Our target is the KOW domain-containing protein from Laroyevirus, with this sequence: MHQAAIRILTTALQAKFHHVTRAQENVTHAEAQASHRAAGEYTEKRLKMARELLEREQRTLAELEGSIRTLKAAEPVHAVHASYGPGQKVAIMGGPHKSDHGTIETIGDDGVLEVRLVAGSVVPVKPSSVRATN

We start from this 79-residue minibinder: SEALKKKVKAALKELLEKSEDPAMGQKLADMYWSRFEALEKKGEVTQDSVENILLEIGKEYPQESGDLFNAVDKHIVNN

All the structures and binding effects here are computed rather than measured, so they may be mistaken.

If we make N70S and D73N in the binder's fourth helix, binding is predicted to be far poorer. In the starting design, Asn70 hydrogen-bonds to the target's His29, while Asp73 hydrogen-bonds to the target's Gln33 and Tyr42 and forms a salt bridge with its Arg46. Shortening one side chain and neutralizing the other could undo that network, but this candidate cannot be placed reliably on the target. The starting design remains our parent, the best design so far.

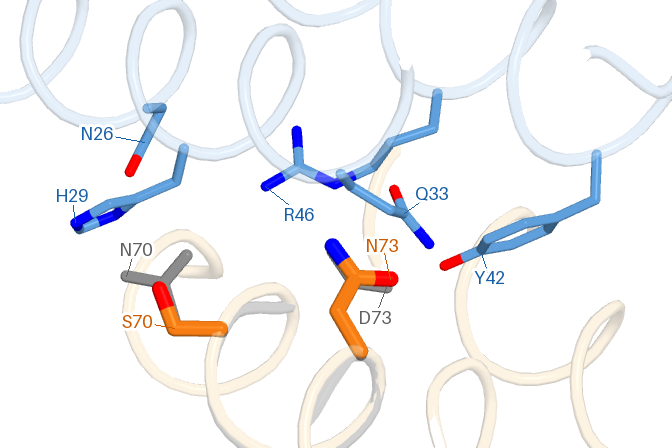
N70S and D73N on the parent's pose near the target's His29, Gln33, Tyr42 and Arg46, with old side chains gray, new ones orange and target residues blue. In every panel, a dashed line is a polar contact in that particular model; the text follows the consensus of the predictions, so the two can differ.

Next we assess P62L with N70I, and the candidate is predicted to fall far short of the parent. The binder's Pro62, in a loop, only grazes the target's Leu53 and Arg56. Leucine may loosen that loop, and isoleucine cannot supply Asn70's hydrogen bond. With no dependable model of the complex, either explanation is a guess, and we keep neither mutation.

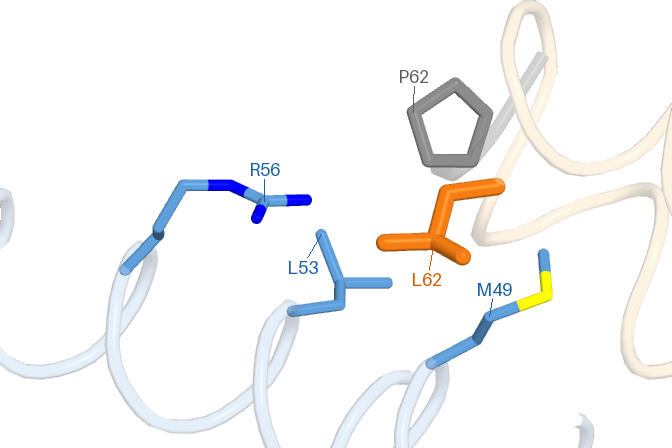
P62L on the parent's pose, beside the target's Met49, Leu53 and Arg56.

Under Q63F and N78D, both in binder loops, predicted affinity rises. Gln63 hydrogen-bonds to the target's Glu57, whereas phenylalanine lays its ring against the target's His19, Leu53 and Glu57. Asn78 only brushes the target, whereas aspartate forms a salt bridge with target Arg37. Either gain may outweigh what is lost: the binder's Glu20 and Asp67 release target Arg22, and Glu20 also releases target His18. This becomes the parent.

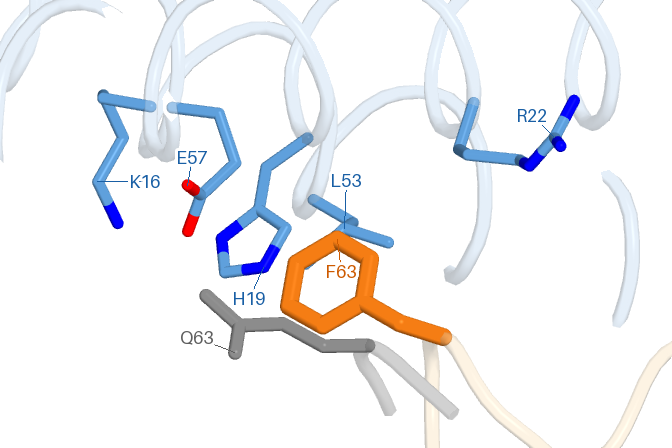
Q63F among the target's His19, Arg22, Leu53 and Glu57.

With E51F and D78N in place, the binder is expected to bind far worse. The parent's Glu51, in the third helix, rests against target Tyr42. A bulky ring may fit badly there, and asparagine at 78 removes the charge that pairs with target Arg37. No trustworthy pose emerges to settle the matter, and the parent stays.

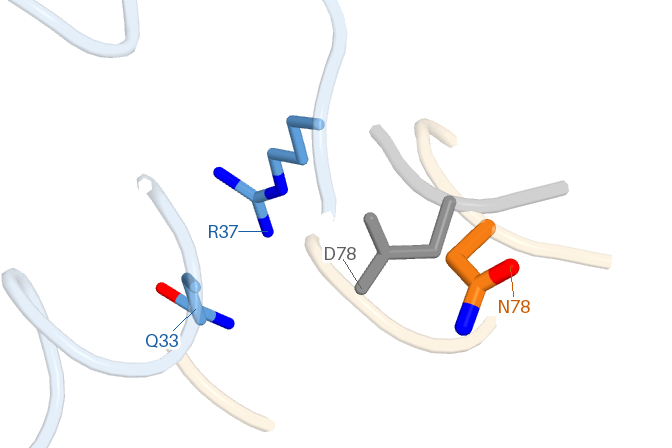
D78N on the parent's pose, near the target's Gln33 and Arg37.

Carrying E64D and D78N, the modelled complex appears about as stable as the parent's. Binder loop position 64 has no lasting contact with either side chain. Asn78 trades the salt bridge for a hydrogen bond to target Gln33, a bond the binder's Asp73 loses, while its Glu20 regains target Arg22. D78N seems tolerable, which casts suspicion on E51F in the previous candidate. We keep the parent.

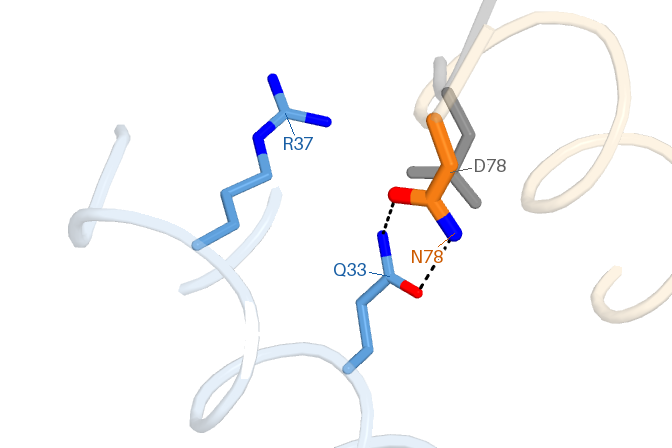
D78N beside the target's Gln33 and Arg37.

If we make K59E and G66L, binding is predicted to be far better. Binder position 59, in the third helix, touches target Met49 before and after. In the fourth helix, Gly66 offers the target no side chain, but leucine reaches the target's Arg22, Asn26 and Leu53. The binder's Phe63 shifts from target Glu57 to Arg22, and its Glu20 recovers target His18 and Arg22, although its Pro62 and Val77 lose some packing. Filling a gap with a nonpolar, helix-friendly residue is the likely benefit, but K59E may contribute. Both pass into the new parent.

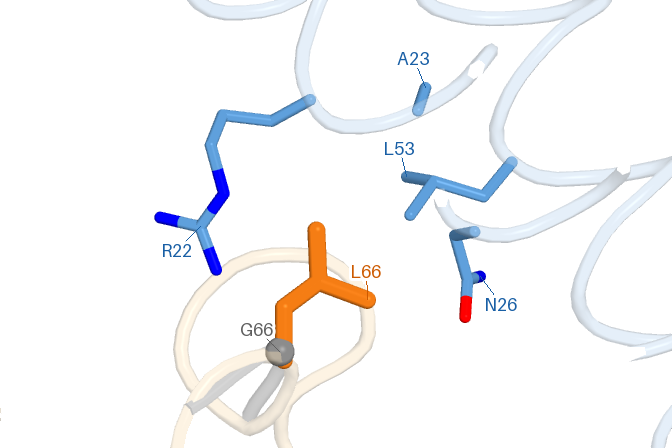
G66L, with the old binder laid onto the new pose, near the target's Arg22, Ala23, Asn26 and Leu53.

We assess F69E with D78Q, and the prediction puts this candidate far below the parent. The binder's Phe69, in the fourth helix, lies against target Arg46 and Met49, and its Asp78 now hydrogen-bonds to target His29 and Gln33. Burying a charge where the ring sits could be costly, as could lengthening residue 78, but the new pose is too uncertain to say. Both mutations are dropped.

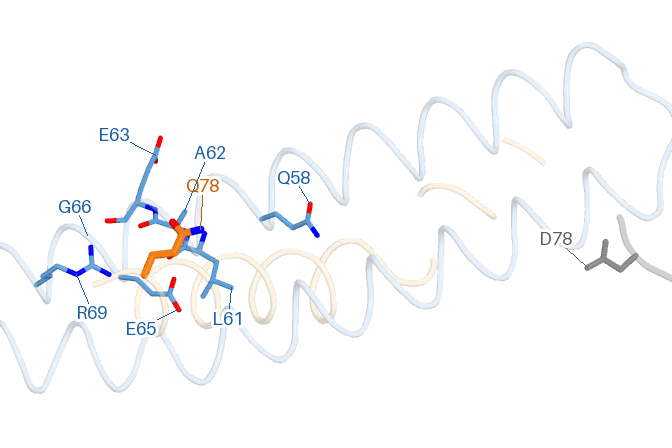
D78Q on the parent's pose, with target residues including Gln58, Leu61, Glu65 and Arg69.

Under L66G and D78N, computed affinity moves downward. Glycine gives up all of Leu66's packing, and Asn78 keeps a hydrogen bond only to target Gln33. The binder's Glu20, Glu59 and Asp67 also lose contacts. Since D78N seemed harmless earlier, this supports a role for the leucine, which we retain along with Asp78.

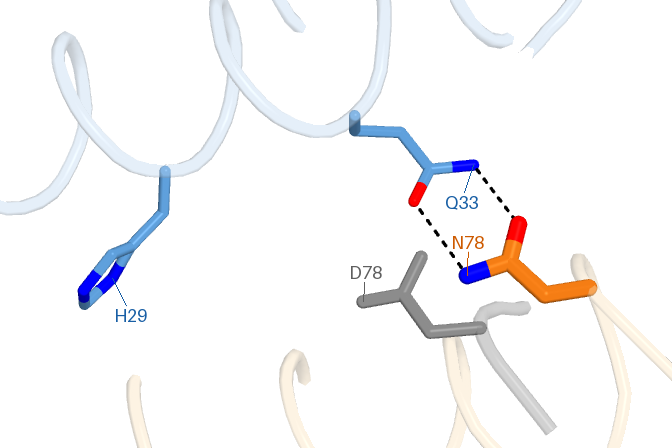
D78N beside the target's His29 and Gln33.

With E51M and F63A in place, we expect much weaker binding. Met51 still meets target Tyr42 but cannot make the salt bridge that this parent's Glu51 forms with target Arg37. Alanine merely skims the target, where Phe63 covers the target's His19, Arg22 and Leu53. The missing ring is a plausible cause, though the two effects are entangled. The parent stands.

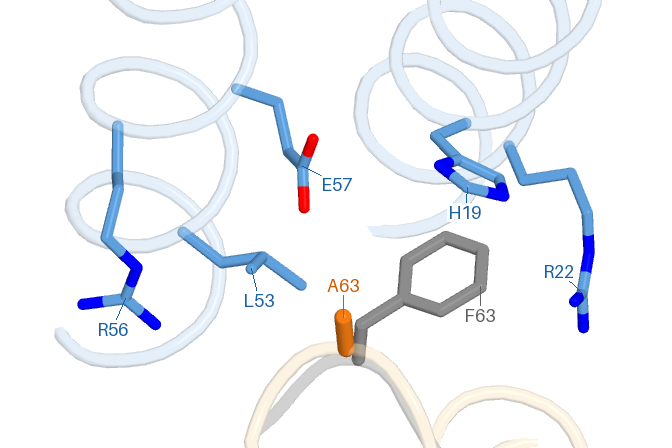
F63A facing the target's His19, Arg22, Leu53 and Glu57.

Carrying L66F and F69Y, the complex is predicted to be far less stable. Of the parent's partners at these sites, Phe66 keeps only target Arg22 and Tyr69 only target Arg46. The binder's Phe63 and Asp67 also lose target Arg22. Perhaps a rigid ring cannot follow the surface as leucine does, or the added hydroxyl is unwelcome near target Met49. We take neither forward.

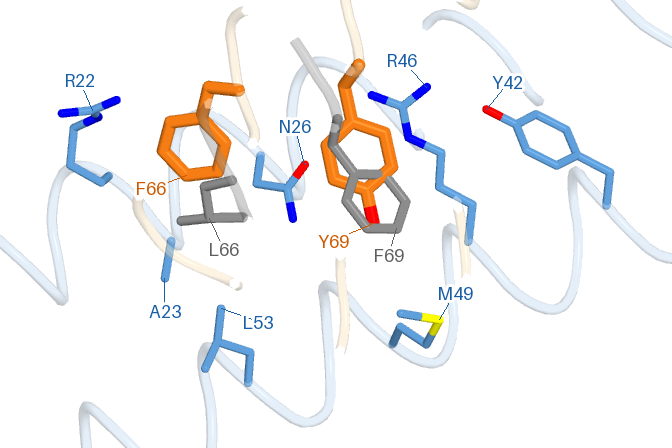
L66F and F69Y with the target's Arg22, Asn26, Arg46, Met49 and Leu53.

If we make E20D and E51D, the prediction is for far poorer binding. Each mutation preserves the charge but shortens the side chain by a carbon. Asp20, in a binder loop, loses the hydrogen bond to target His18 and the salt bridge to target Arg22. Asp51 stays against target Tyr42 but loses target Arg37. Reach appears to matter at one or both sites, and the glutamates remain.

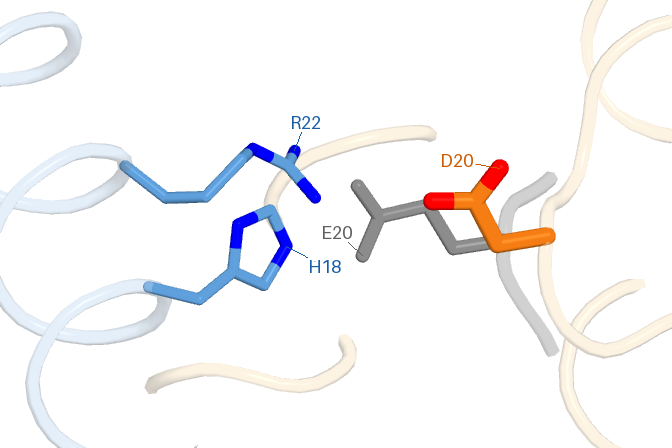
E20D near the target's His18 and Arg22.

We assess K6R with F63Y, and the candidate is predicted to perform much like the parent. Position 6, in the binder's first helix, makes no consistent contact either way. Tyr63 keeps the target's His19 and Arg22, though not Leu53, suggesting that a similar ring can do much the same job. The parent is unchanged.

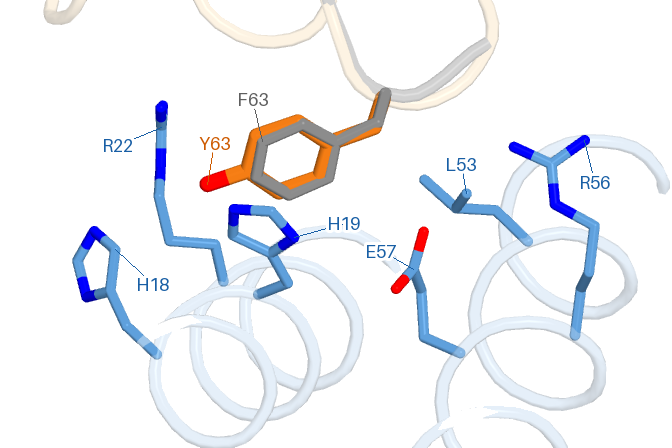
F63Y among the target's His18, His19, Arg22 and Leu53.

Under E51L and L54M, predicted affinity hardly moves. Both third-helix positions continue to lean on target Tyr42, although leucine forfeits the salt bridge to target Arg37 and the binder's Asp78 loses target His29. So that bridge seems dispensable, at least here, which points toward F63A and E20D as the costlier mutations in their pairs. We stay with the parent.

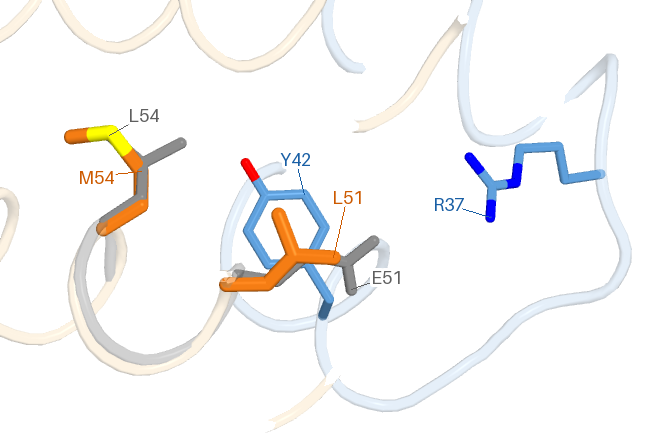
E51L and L54M beside the target's Arg37 and Tyr42.

Carrying A3K and F63Y, the computed complex looks about as stable as the parent's. Binder position 3, in the first helix, does not engage the target before or after. This time Tyr63 retains the target's His19, Arg22 and Leu53, just as phenylalanine does. The hydroxyl again seems tolerated without offering an advantage, and neither mutation is adopted.

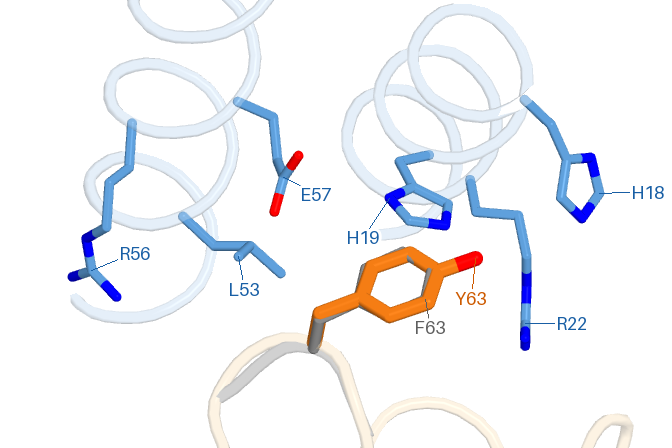
F63Y with the target's His19, Arg22, Leu53 and Glu57.

If we make L55W and F63L, binding is expected to be poorer. In the third helix, Leu55 touches target Tyr42 and Lys45, and tryptophan extends to target Arg46 and Met49 as well. However, the binder's Glu59 and Phe69 lose that methionine, and its Leu63 misses target Arg22. Tryptophan may be crowding its neighbors, or leucine may be an incomplete substitute for a flat ring. We set both aside.

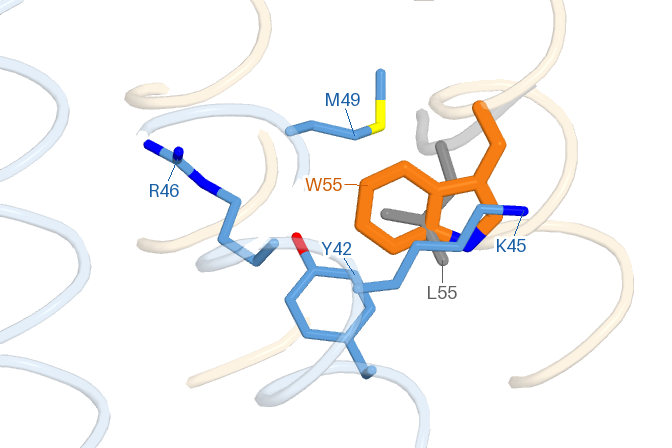
L55W against the target's Tyr42, Lys45, Arg46 and Met49.

Assessing L55V with F69M, we find the candidate roughly level with the parent in predicted binding. Val55 keeps target Tyr42 and Lys45 and adds Met49, while the binder's Met69 preserves the ring's contacts with target Arg46 and Met49. Position 69 therefore seems to need nonpolar packing more than aromaticity. The parent carries on.

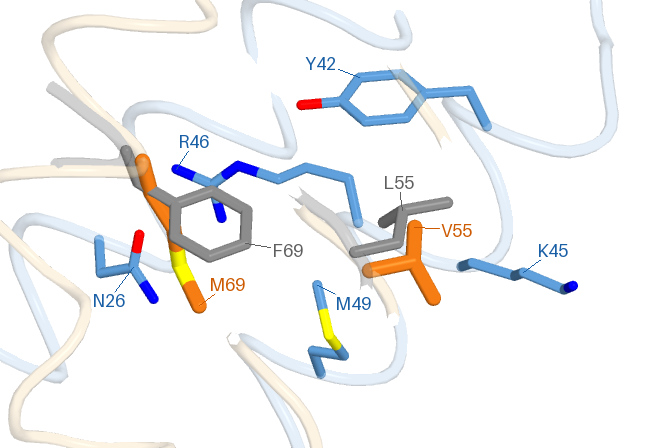
L55V and F69M near the target's Tyr42, Lys45, Arg46 and Met49.

Under E20D and F63H, modelled affinity drops sharply. Asp20 manages the salt bridge to target Arg22 this time, but again lacks the bond to target His18. His63 holds only target Leu53, letting go of the target's His19 and Arg22. A smaller, more polar ring may cover this patch poorly, though the shortened acid could also be responsible. Neither is kept.

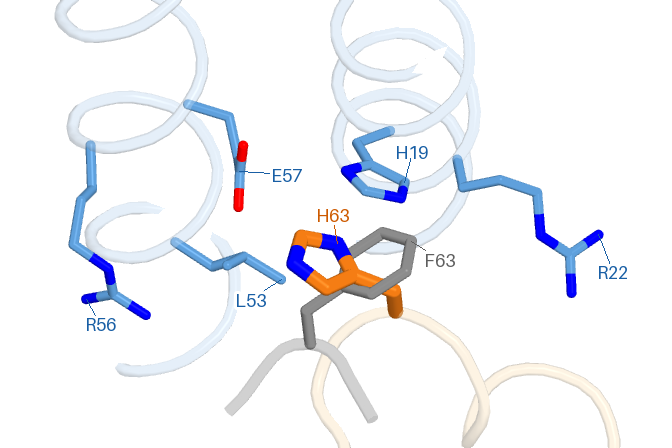
F63H facing the target's His19, Arg22 and Leu53.

With F63W and D78L in place, the binder is predicted to hold the target far less well. Trp63 meets target His19 and Arg22 but loses Leu53. Leu78 still touches target Gln33 but cannot hydrogen-bond to it or to target His29, and the binder's Val77 loses its backbone hydrogen bond with target Arg37. Tyrosine at 63 once lost the same leucine contact harmlessly, so the likelier causes are tryptophan's bulk or the missing hydrogen bonds. We retain the parent.

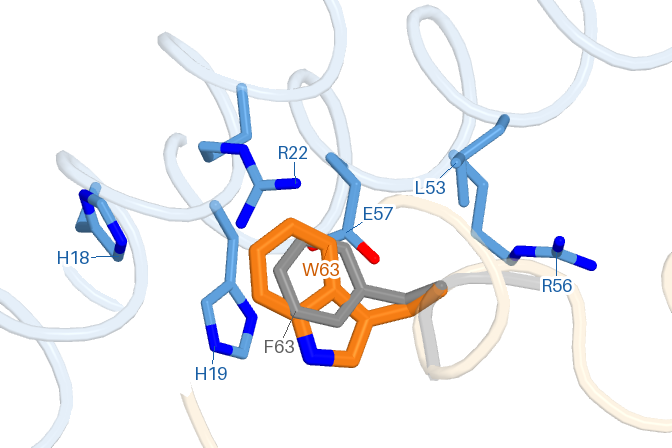
F63W among the target's His18, His19, Arg22 and Leu53.

The best design overall carries K59E, Q63F, G66L and N78D, and is predicted to bind far better than the start, through a confidently modelled interface. Here is its sequence: SEALKKKVKAALKELLEKSEDPAMGQKLADMYWSRFEALEKKGEVTQDSVENILLEIGEEYPFESLDLFNAVDKHIVDN

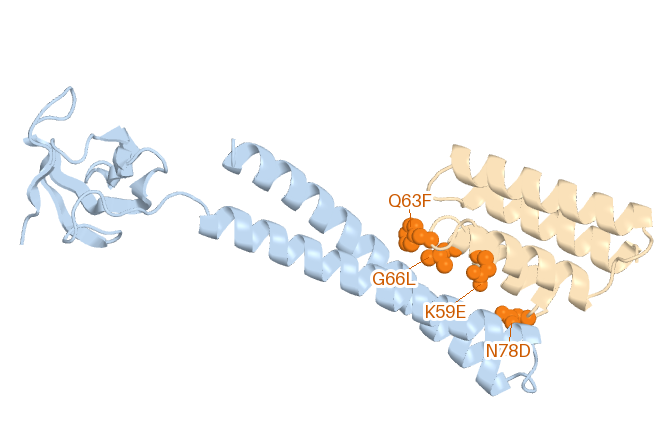
The whole final complex, with the target pale blue, the binder pale orange and the side chains that differ from the start as orange spheres.

So what does this target want? Mutations came in pairs, so lessons about single positions are inferences. The predictions favor well-fitted nonpolar cover over the target's His19, Arg22, Asn26 and Leu53, supplied by phenylalanine or tyrosine at binder position 63 and leucine at 66. A second patch, the target's Tyr42, Lys45, Arg46 and Met49, is met by binder positions 51, 54, 55, 59 and 69. It seems more forgiving, accepting leucine at 51 with methionine at 54, or valine at 55 with methionine at 69.

Around that packing, the predictions favor acidic side chains with enough reach. The binder's Glu20 spans target His18 and Arg22, and its Asp67 pairs with the same arginine. Its Asp73 links the target's His29, Gln33, Tyr42 and Arg46, while a small hydrogen-bonding residue at binder position 78 engages target Gln33.

The predictions disfavor candidates that shorten binder residue 20, put alanine, leucine, histidine or tryptophan at 63, or put glycine or phenylalanine at 66. The same goes for those with phenylalanine at 51, glutamate or tyrosine at 69, glutamine or leucine at 78, or the replacements tried at 70 and 73. What they reward is a side chain whose shape and length suit its site, and extra bulk alone is no assurance of that.